The target is a DUF892 family protein. Its binding site lies on helices, where a hydrophobic patch is bordered by polar and charged side chains.

Target sequence: MEIHRRIFEEIRGVGNLSATDSMVTLQERMVNLIGQLTMPVSEVALVLQHHIQGLLGSLNEYASKTGAAISERVSQPWPIEQTAEINQSPVVFDVEKVLKIVDQDRMDILSTLIRVTLVEMEMDLIEAILALRAWEQLVRQQLAEAKGPGQLFSPLELPDAW

Starting nanobody, numbered sequentially rather than by an antibody scheme: QVQLQESGGGLVQPGGSLRLSCAASGGTFSDLAMSWVRQAPGEGREWVSSIFPEKGFPFYADSVKGRFTIARDNVKNTLYLLMDSLKSDDTAVYYCAKYETGPGGPIIEHWGQGTQVTVSS

Predicted starting complex, target first:
Amino acid sequence: MEIHRRIFEEIRGVGNLSATDSMVTLQERMVNLIGQLTMPVSEVALVLQHHIQGLLGSLNEYASKTGAAISERVSQPWPIEQTAEINQSPVVFDVEKVLKIVDQDRMDILSTLIRVTLVEMEMDLIEAILALRAWEQLVRQQLAEAKGPGQLFSPLELPDAW
Amino acid sequence: QVQLQESGGGLVQPGGSLRLSCAASGGTFSDLAMSWVRQAPGEGREWVSSIFPEKGFPFYADSVKGRFTIARDNVKNTLYLLMDSLKSDDTAVYYCAKYETGPGGPIIEHWGQGTQVTVSS
């Protein structure tokens, strides 16, 4: 009982930084940069995938060593909304073709912004993953609504309240 | 060990201009970004501008866009902030920050001691 409570408190304590302030800071910076660079949805998706995979890998290693559990909200992509516009056959990524078309410089700049902001704001692994999961959900929604491969390279559309 | 020293602050009238410098010295393994961050009396730190070294890409907070210019001299390893059309709201201590990859891959953050900018109305 005490051991499981201690492990649970350690996991919760890792997320005990002011997640709202840190997440808002990362959000504002990403919105401004993605807008300034007019980044395609595919470029943002690839950057998010890279960072979420890395952060989750680190968190899984910690959890494996400590016996801690990781919630599905952290470990899994968030559900997207089913709409009349969604083709149930999503656009298939030909990764090799996409990588030839993407602007690696824009992706490197966004990736550096994410890494620097995580360090500056002292975001823990859970808070960082949750912040990026929100972006991943937005990107996955727009990818699911894409009607052809050309839309993979359209600028990411940011909601007004984003 | 990286050391950062800011200079160029001072007292200026509204509408005036200043150029801040940040001299960096010491070893680096990989240079990710450099930034200017300011802190007004009684307030938290406010990010002002960053530059990403791969392309020299400048990035600005909305509050300074169009008035401030960040620049970097990679030969002198010096970061600049050219400040034009200064306002009283720009009064703050301005800090230089440098982010780099350390041995084994972690990001290492370095800060200077700051330089005072005062815009008197």

All structures and binding changes here come from computer prediction, not experiment. Each variant is built on and compared with the reference, the best design so far.

Initially, the binder's CDR2 lays Phe52, Phe57 and Phe59 across target Leu33, Leu37, Ile109 and Leu113, while its Lys55 pairs with target Asp105. In CDR3, Tyr99 meets target Val116, and Ile107 rests against target Arg115 and Val119.

Problem: What is the predicted binding outcome of Y99V?

Solution: A large predicted reduction. Binder Tyr99 lies against target Val116, and with valine there, no reliable binding arrangement emerges. The shorter side chain probably cannot reach the helix.

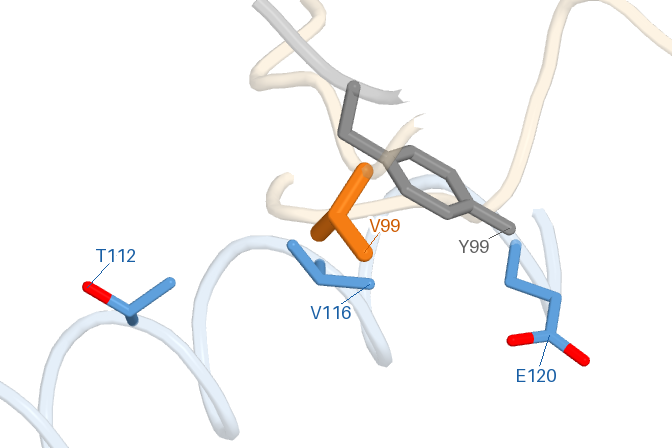
Y99V overlaid on the reference pose, with the old side chain gray, the new one orange, and target Thr112, Val116 and Glu120 blue. The close-ups each come from a single predicted structure, whose polar contacts are dashed; the text goes by what most predictions agree on, which may be fewer bonds.

Problem: Is F52V+E109N expected to bind less well than the reference?

Solution: Yes, far less well, with no dependable pose predicted. Binder Phe52 covers target Ile109, Thr112 and Leu113, whereas CDR3 Glu109 only grazes target Val119 and Glu120. Losing the ring seems the likelier cause, but neither replacement is tested alone.

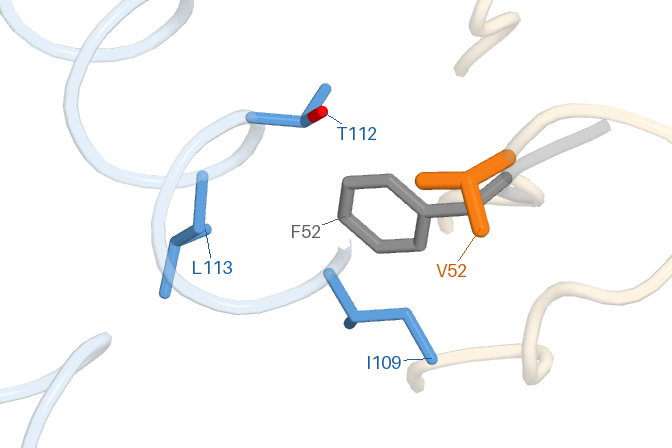
F52V overlaid on the reference pose beside target Ile109, Thr112 and Leu113.

Problem: State how F57Y+P58S alters the modelled interaction.

Solution: The modelled interaction is enhanced, and both replacements enter the reference. Binder Phe57 touches target Leu33, Gln36, Leu37 and Ile109; Tyr57 here keeps only the last. Binder position 58 brushes target Gln36 before and after, while framework Trp47 gains contact with target Asn32. Replacing a rigid proline may let CDR2 settle differently, but the contacts do not clearly explain the gain.

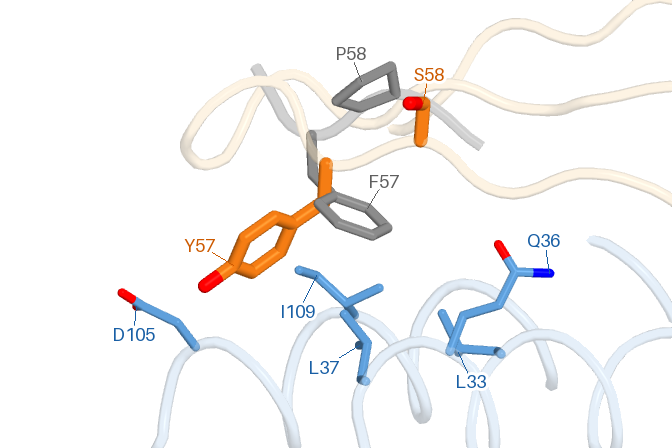
F57Y+P58S with target Leu33, Gln36, Leu37 and Ile109.

Problem: Does F52I+Y99F improve predicted binding, or is it a liability?

Solution: It is a severe predicted liability, leaving the binder's placement uncertain. In the reference, binder Phe52 contacts target Ile109 and Thr112, and binder Tyr99 touches target Val116 and hydrogen-bonds to target Glu120. The variant removes both a flat ring and the bonding hydroxyl, and either loss could matter.

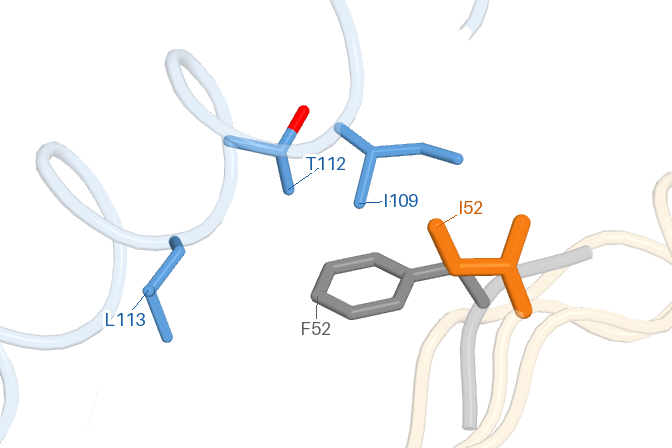
F52I overlaid on the reference pose beside target Ile109, Thr112 and Leu113.

Problem: Would E54R+K55Y outcompete the reference for the target?

Solution: Plausibly yes: predicted binding improves, and both replacements are kept. Binder Lys55 forms a salt bridge with target Asp105. Tyr55 instead spreads over target Asp105, Asp108 and Ile109 and hydrogen-bonds to Asp108. A hydroxyl-tipped ring seems suited to this boundary between acidic and hydrophobic surface. Binder position 54 makes no lasting contact either way, though its charge reversal could also have an effect.

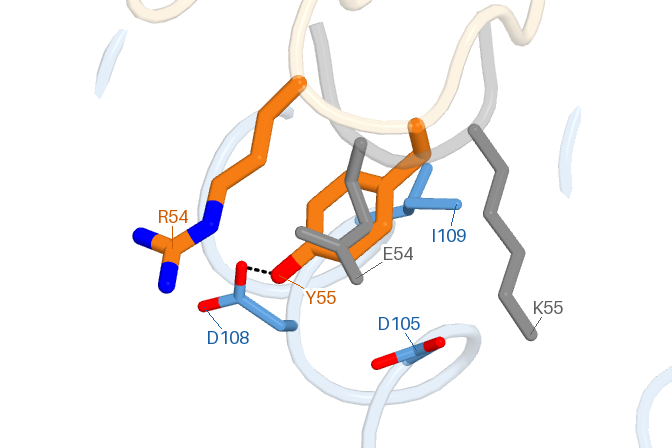
E54R+K55Y with target Asp105, Asp108 and Ile109.

Problem: What is the computed binding outcome of F59Y?

Solution: A reduction in computed binding. Binder Phe59 contacts target Arg29, Asn32, Leu33 and Leu113, but tyrosine retains only the leucines. Accommodating the hydroxyl may shift the ring away from its other partners.

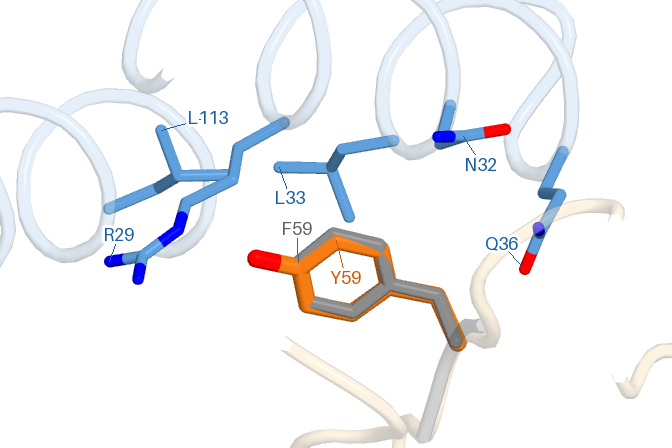
F59Y with target Arg29, Asn32, Leu33 and Leu113.

Problem: Is F59L predicted to bind less well than the reference?

Solution: No, it is predicted to bind about as well, and the reference keeps Phe59. Leucine loses target Arg29 but holds target Asn32, Leu33 and Leu113. This suggests that hydrophobic fit matters more here than aromaticity.

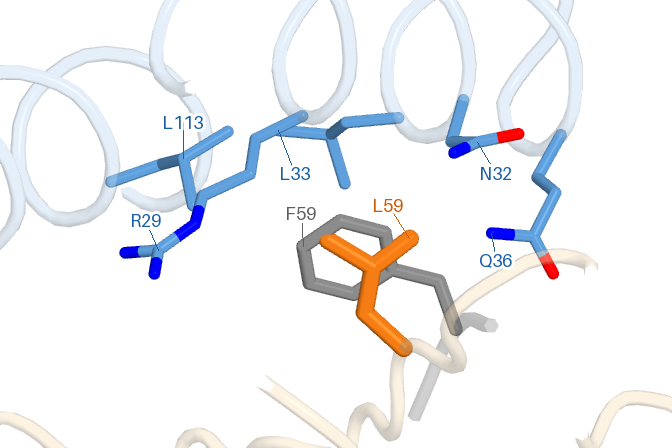
F59L with target Arg29, Asn32, Leu33 and Leu113.

Problem: State how F52I+E109D alters the predicted interaction.

Solution: The predicted interaction is greatly diminished, with no convincing pose. Binder Phe52 sits on target Ile109, Thr112 and Leu113, and binder Glu109 on target Val119. Branched isoleucine may fit poorly where a ring lies flat, and aspartate may fall short; their effects cannot be separated.

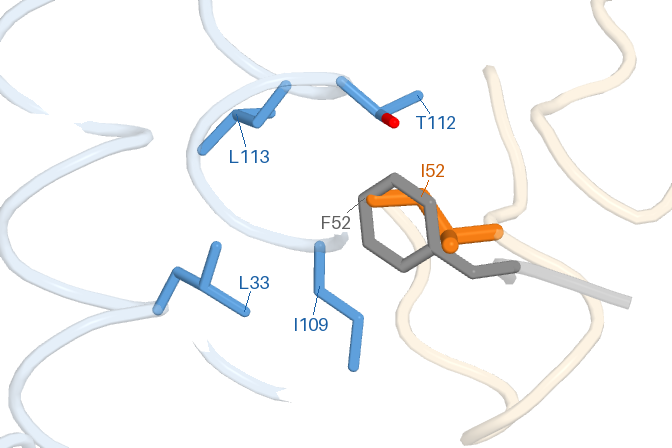
F52I with target Leu33, Ile109, Thr112 and Leu113.

Problem: Does Y55R+F59P improve modelled binding, or is it a liability?

Solution: It is a major liability in the model, which cannot place the binder reliably. Arginine removes the binder ring that meets target Asp105, Asp108 and Ile109. Proline removes the one against target Arg29, Asn32, Leu33 and Leu113, and may also distort the backbone. Either could be responsible.

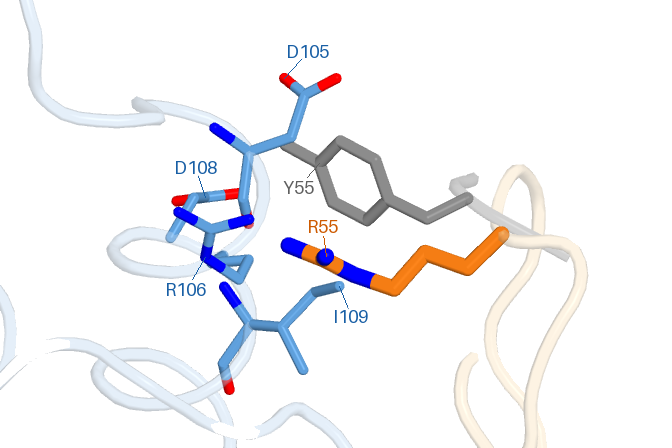
Y55R overlaid on the reference pose beside target Asp105, Arg106, Asp108 and Ile109.

Problem: Would Y55K outcompete the reference?

Solution: No, it would plausibly lose: predicted binding is far weaker, with no trustworthy pose. Binder Tyr55's packing and its hydrogen bond to target Asp108 appear important. Yet earlier designs dock with Lys55, when its neighbour is Glu54. The binder's Arg54 may make an adjacent positive charge less welcome, though the contacts do not establish this.

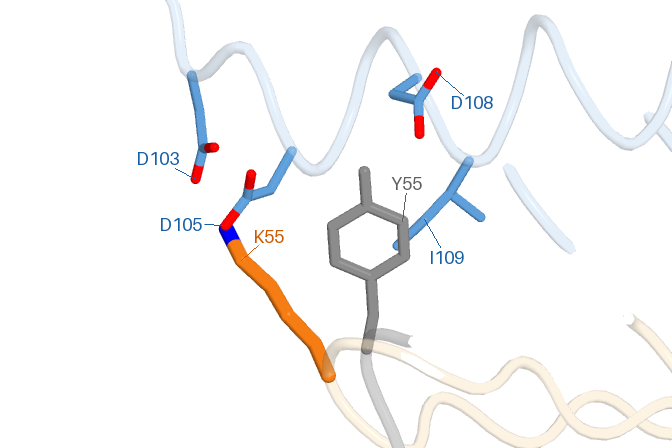
Y55K overlaid on the reference pose beside target Asp103, Asp105, Asp108 and Ile109.

Problem: What binding outcome is expected from L32H+Y57N?

Solution: A large reduction is expected, and the pose becomes uncertain. CDR1 Leu32 only skims target Thr112 and Arg115, while binder Tyr57 presses against target Leu37 and Ile109. Small, polar asparagine probably covers those hydrophobic residues poorly, although histidine may share the blame.

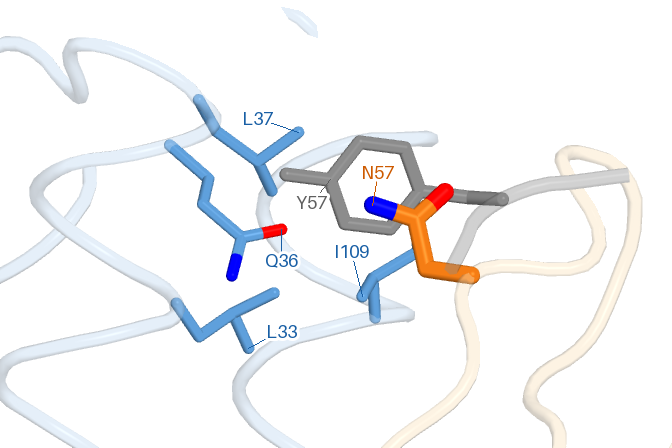
Y57N with target Leu33, Gln36, Leu37 and Ile109.

Problem: Is Y55K+S58P predicted to bind less well than the reference?

Solution: Yes, far less well, and in a different predicted pose. Binder position 55 leaves target Asp105, Asp108 and Ile109 to touch and hydrogen-bond with target Glu122. Binder Ser58's backbone hydrogen bond to target Gln36 also disappears, and proline, which lacks an amide hydrogen, finds no stable partner. The new bonds apparently do not make up for the original fit.

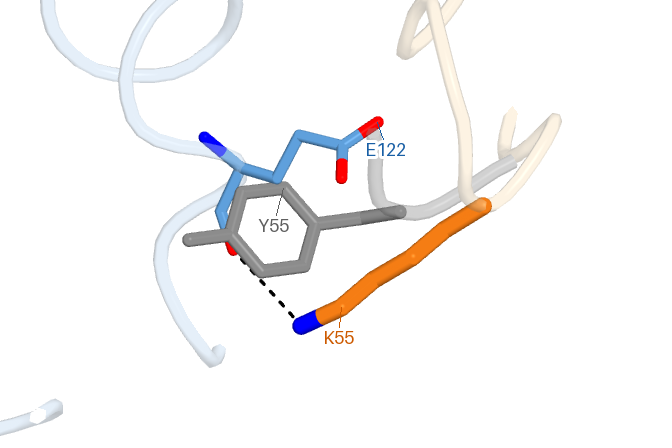
Y55K beside target Glu122, with the reference binder overlaid on the new pose.

Problem: State how Y57R+Y99F alters the computed interaction.

Solution: The computed interaction is sharply diminished, without a credible pose. Arginine puts a charge where binder Tyr57 meets target Leu37 and Ile109. Phenylalanine could still cover target Val116 but cannot reproduce binder Tyr99's hydrogen bond to target Glu120. Both replacements may contribute.

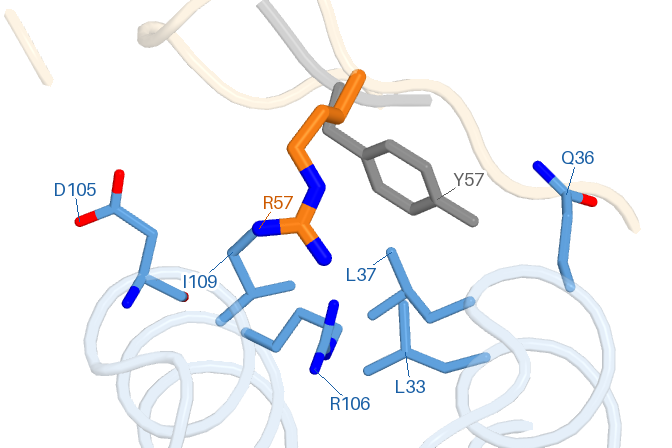
Y57R overlaid on the reference pose beside target Leu33, Gln36, Leu37 and Ile109.

Problem: Does G105W improve predicted binding, or is it a liability?

Solution: It is a large predicted liability. CDR3 Gly105 makes only glancing contact with target Arg115, yet tryptophan leaves the binder without a well-defined placement. The loop may need glycine's flexibility or lack room for a bulky ring.

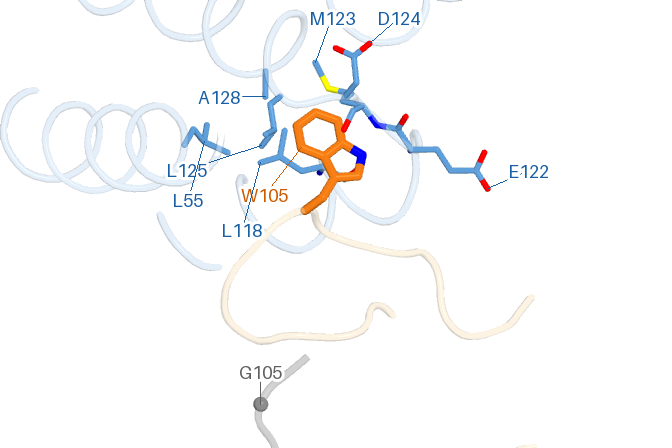
G105W overlaid on the reference pose near target Leu118, Glu122, Met123 and Leu125.

Problem: Would F52I+Y57F outcompete the reference?

Solution: No, it is predicted to lose by a wide margin. Binder Phe52 covers target Ile109, Thr112 and Leu113, but isoleucine scarcely reaches even Leu113. Binder Phe57 preserves tyrosine's contacts with target Leu37 and Ile109 and adds target Leu33. The lost packing points toward F52I, without isolating it.

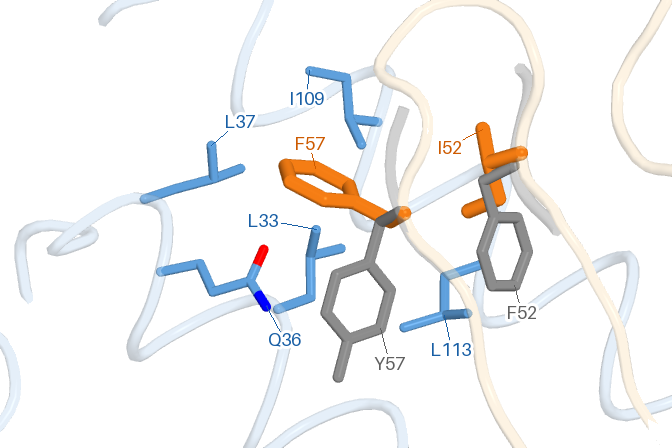
F52I+Y57F with target Leu33, Leu37, Ile109 and Leu113, the reference binder overlaid on the new pose.

Problem: What is the predicted binding outcome of T101D?

Solution: A predicted improvement, and the variant becomes the reference. CDR3 Thr101 has no consistent target partner, whereas aspartate forms a salt bridge with target Arg115. The gain probably comes from pairing with this positive charge beside the hydrophobic patch.

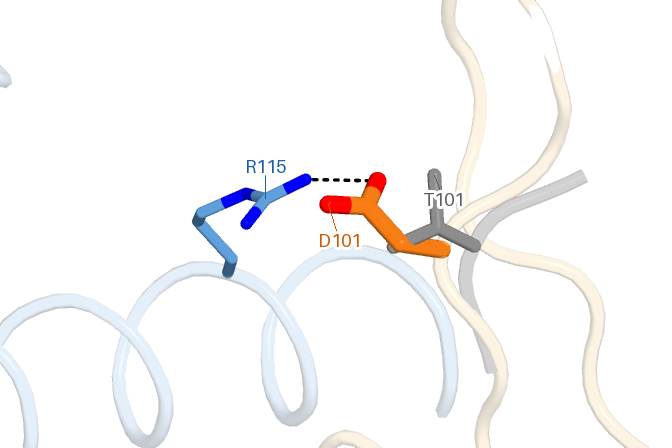
T101D with target Arg115.

The best design overall carries E54R+K55Y+F57Y+P58S+T101D. It is predicted to bind far better than the starting nanobody, with moderate confidence in the modelled interface.

Final sequence: QVQLQESGGGLVQPGGSLRLSCAASGGTFSDLAMSWVRQAPGEGREWVSSIFPRYGYSFYADSVKGRFTIARDNVKNTLYLLMDSLKSDDTAVYYCAKYEDGPGGPIIEHWGQGTQVTVSS

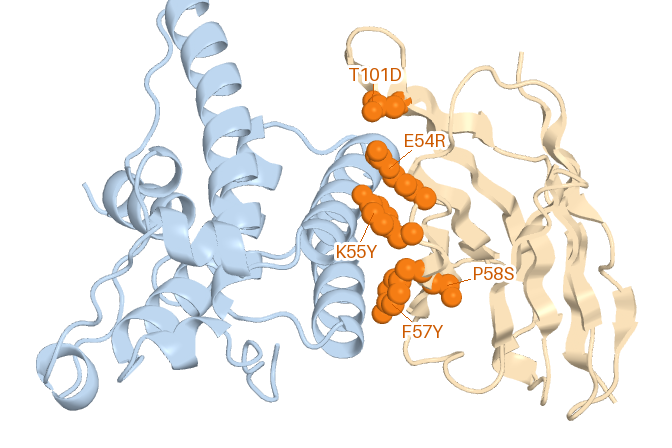
The final complex, with the target pale blue, the binder pale orange, and side chains that differ from the start as orange spheres.

Against this target, the predictions favor a largely aromatic CDR2 covering target Leu33, Leu37, Ile109 and Leu113. On the binder, that means phenylalanine at 52, a ring at 57 (best seen as Tyr57 alongside Ser58), and phenylalanine or leucine at 59. Around that patch, they favor matched polar partners: binder Tyr55 for target Asp108, binder Tyr99 for target Glu120, and binder Asp101 for target Arg115. Binder Ile107 adds hydrophobic contact with target Val116 and Val119, while framework Trp47, Lys65 and Trp111 extend the interface.

The predictions disfavor lysine at binder position 55 when Arg54 is present, tyrosine at 59, valine at 99 and tryptophan in place of Gly105. On evidence from combined replacements only, they also discourage branched aliphatic residues at 52, arginine at 55, asparagine or arginine at 57, proline at 59 and removal of the Tyr99 hydroxyl.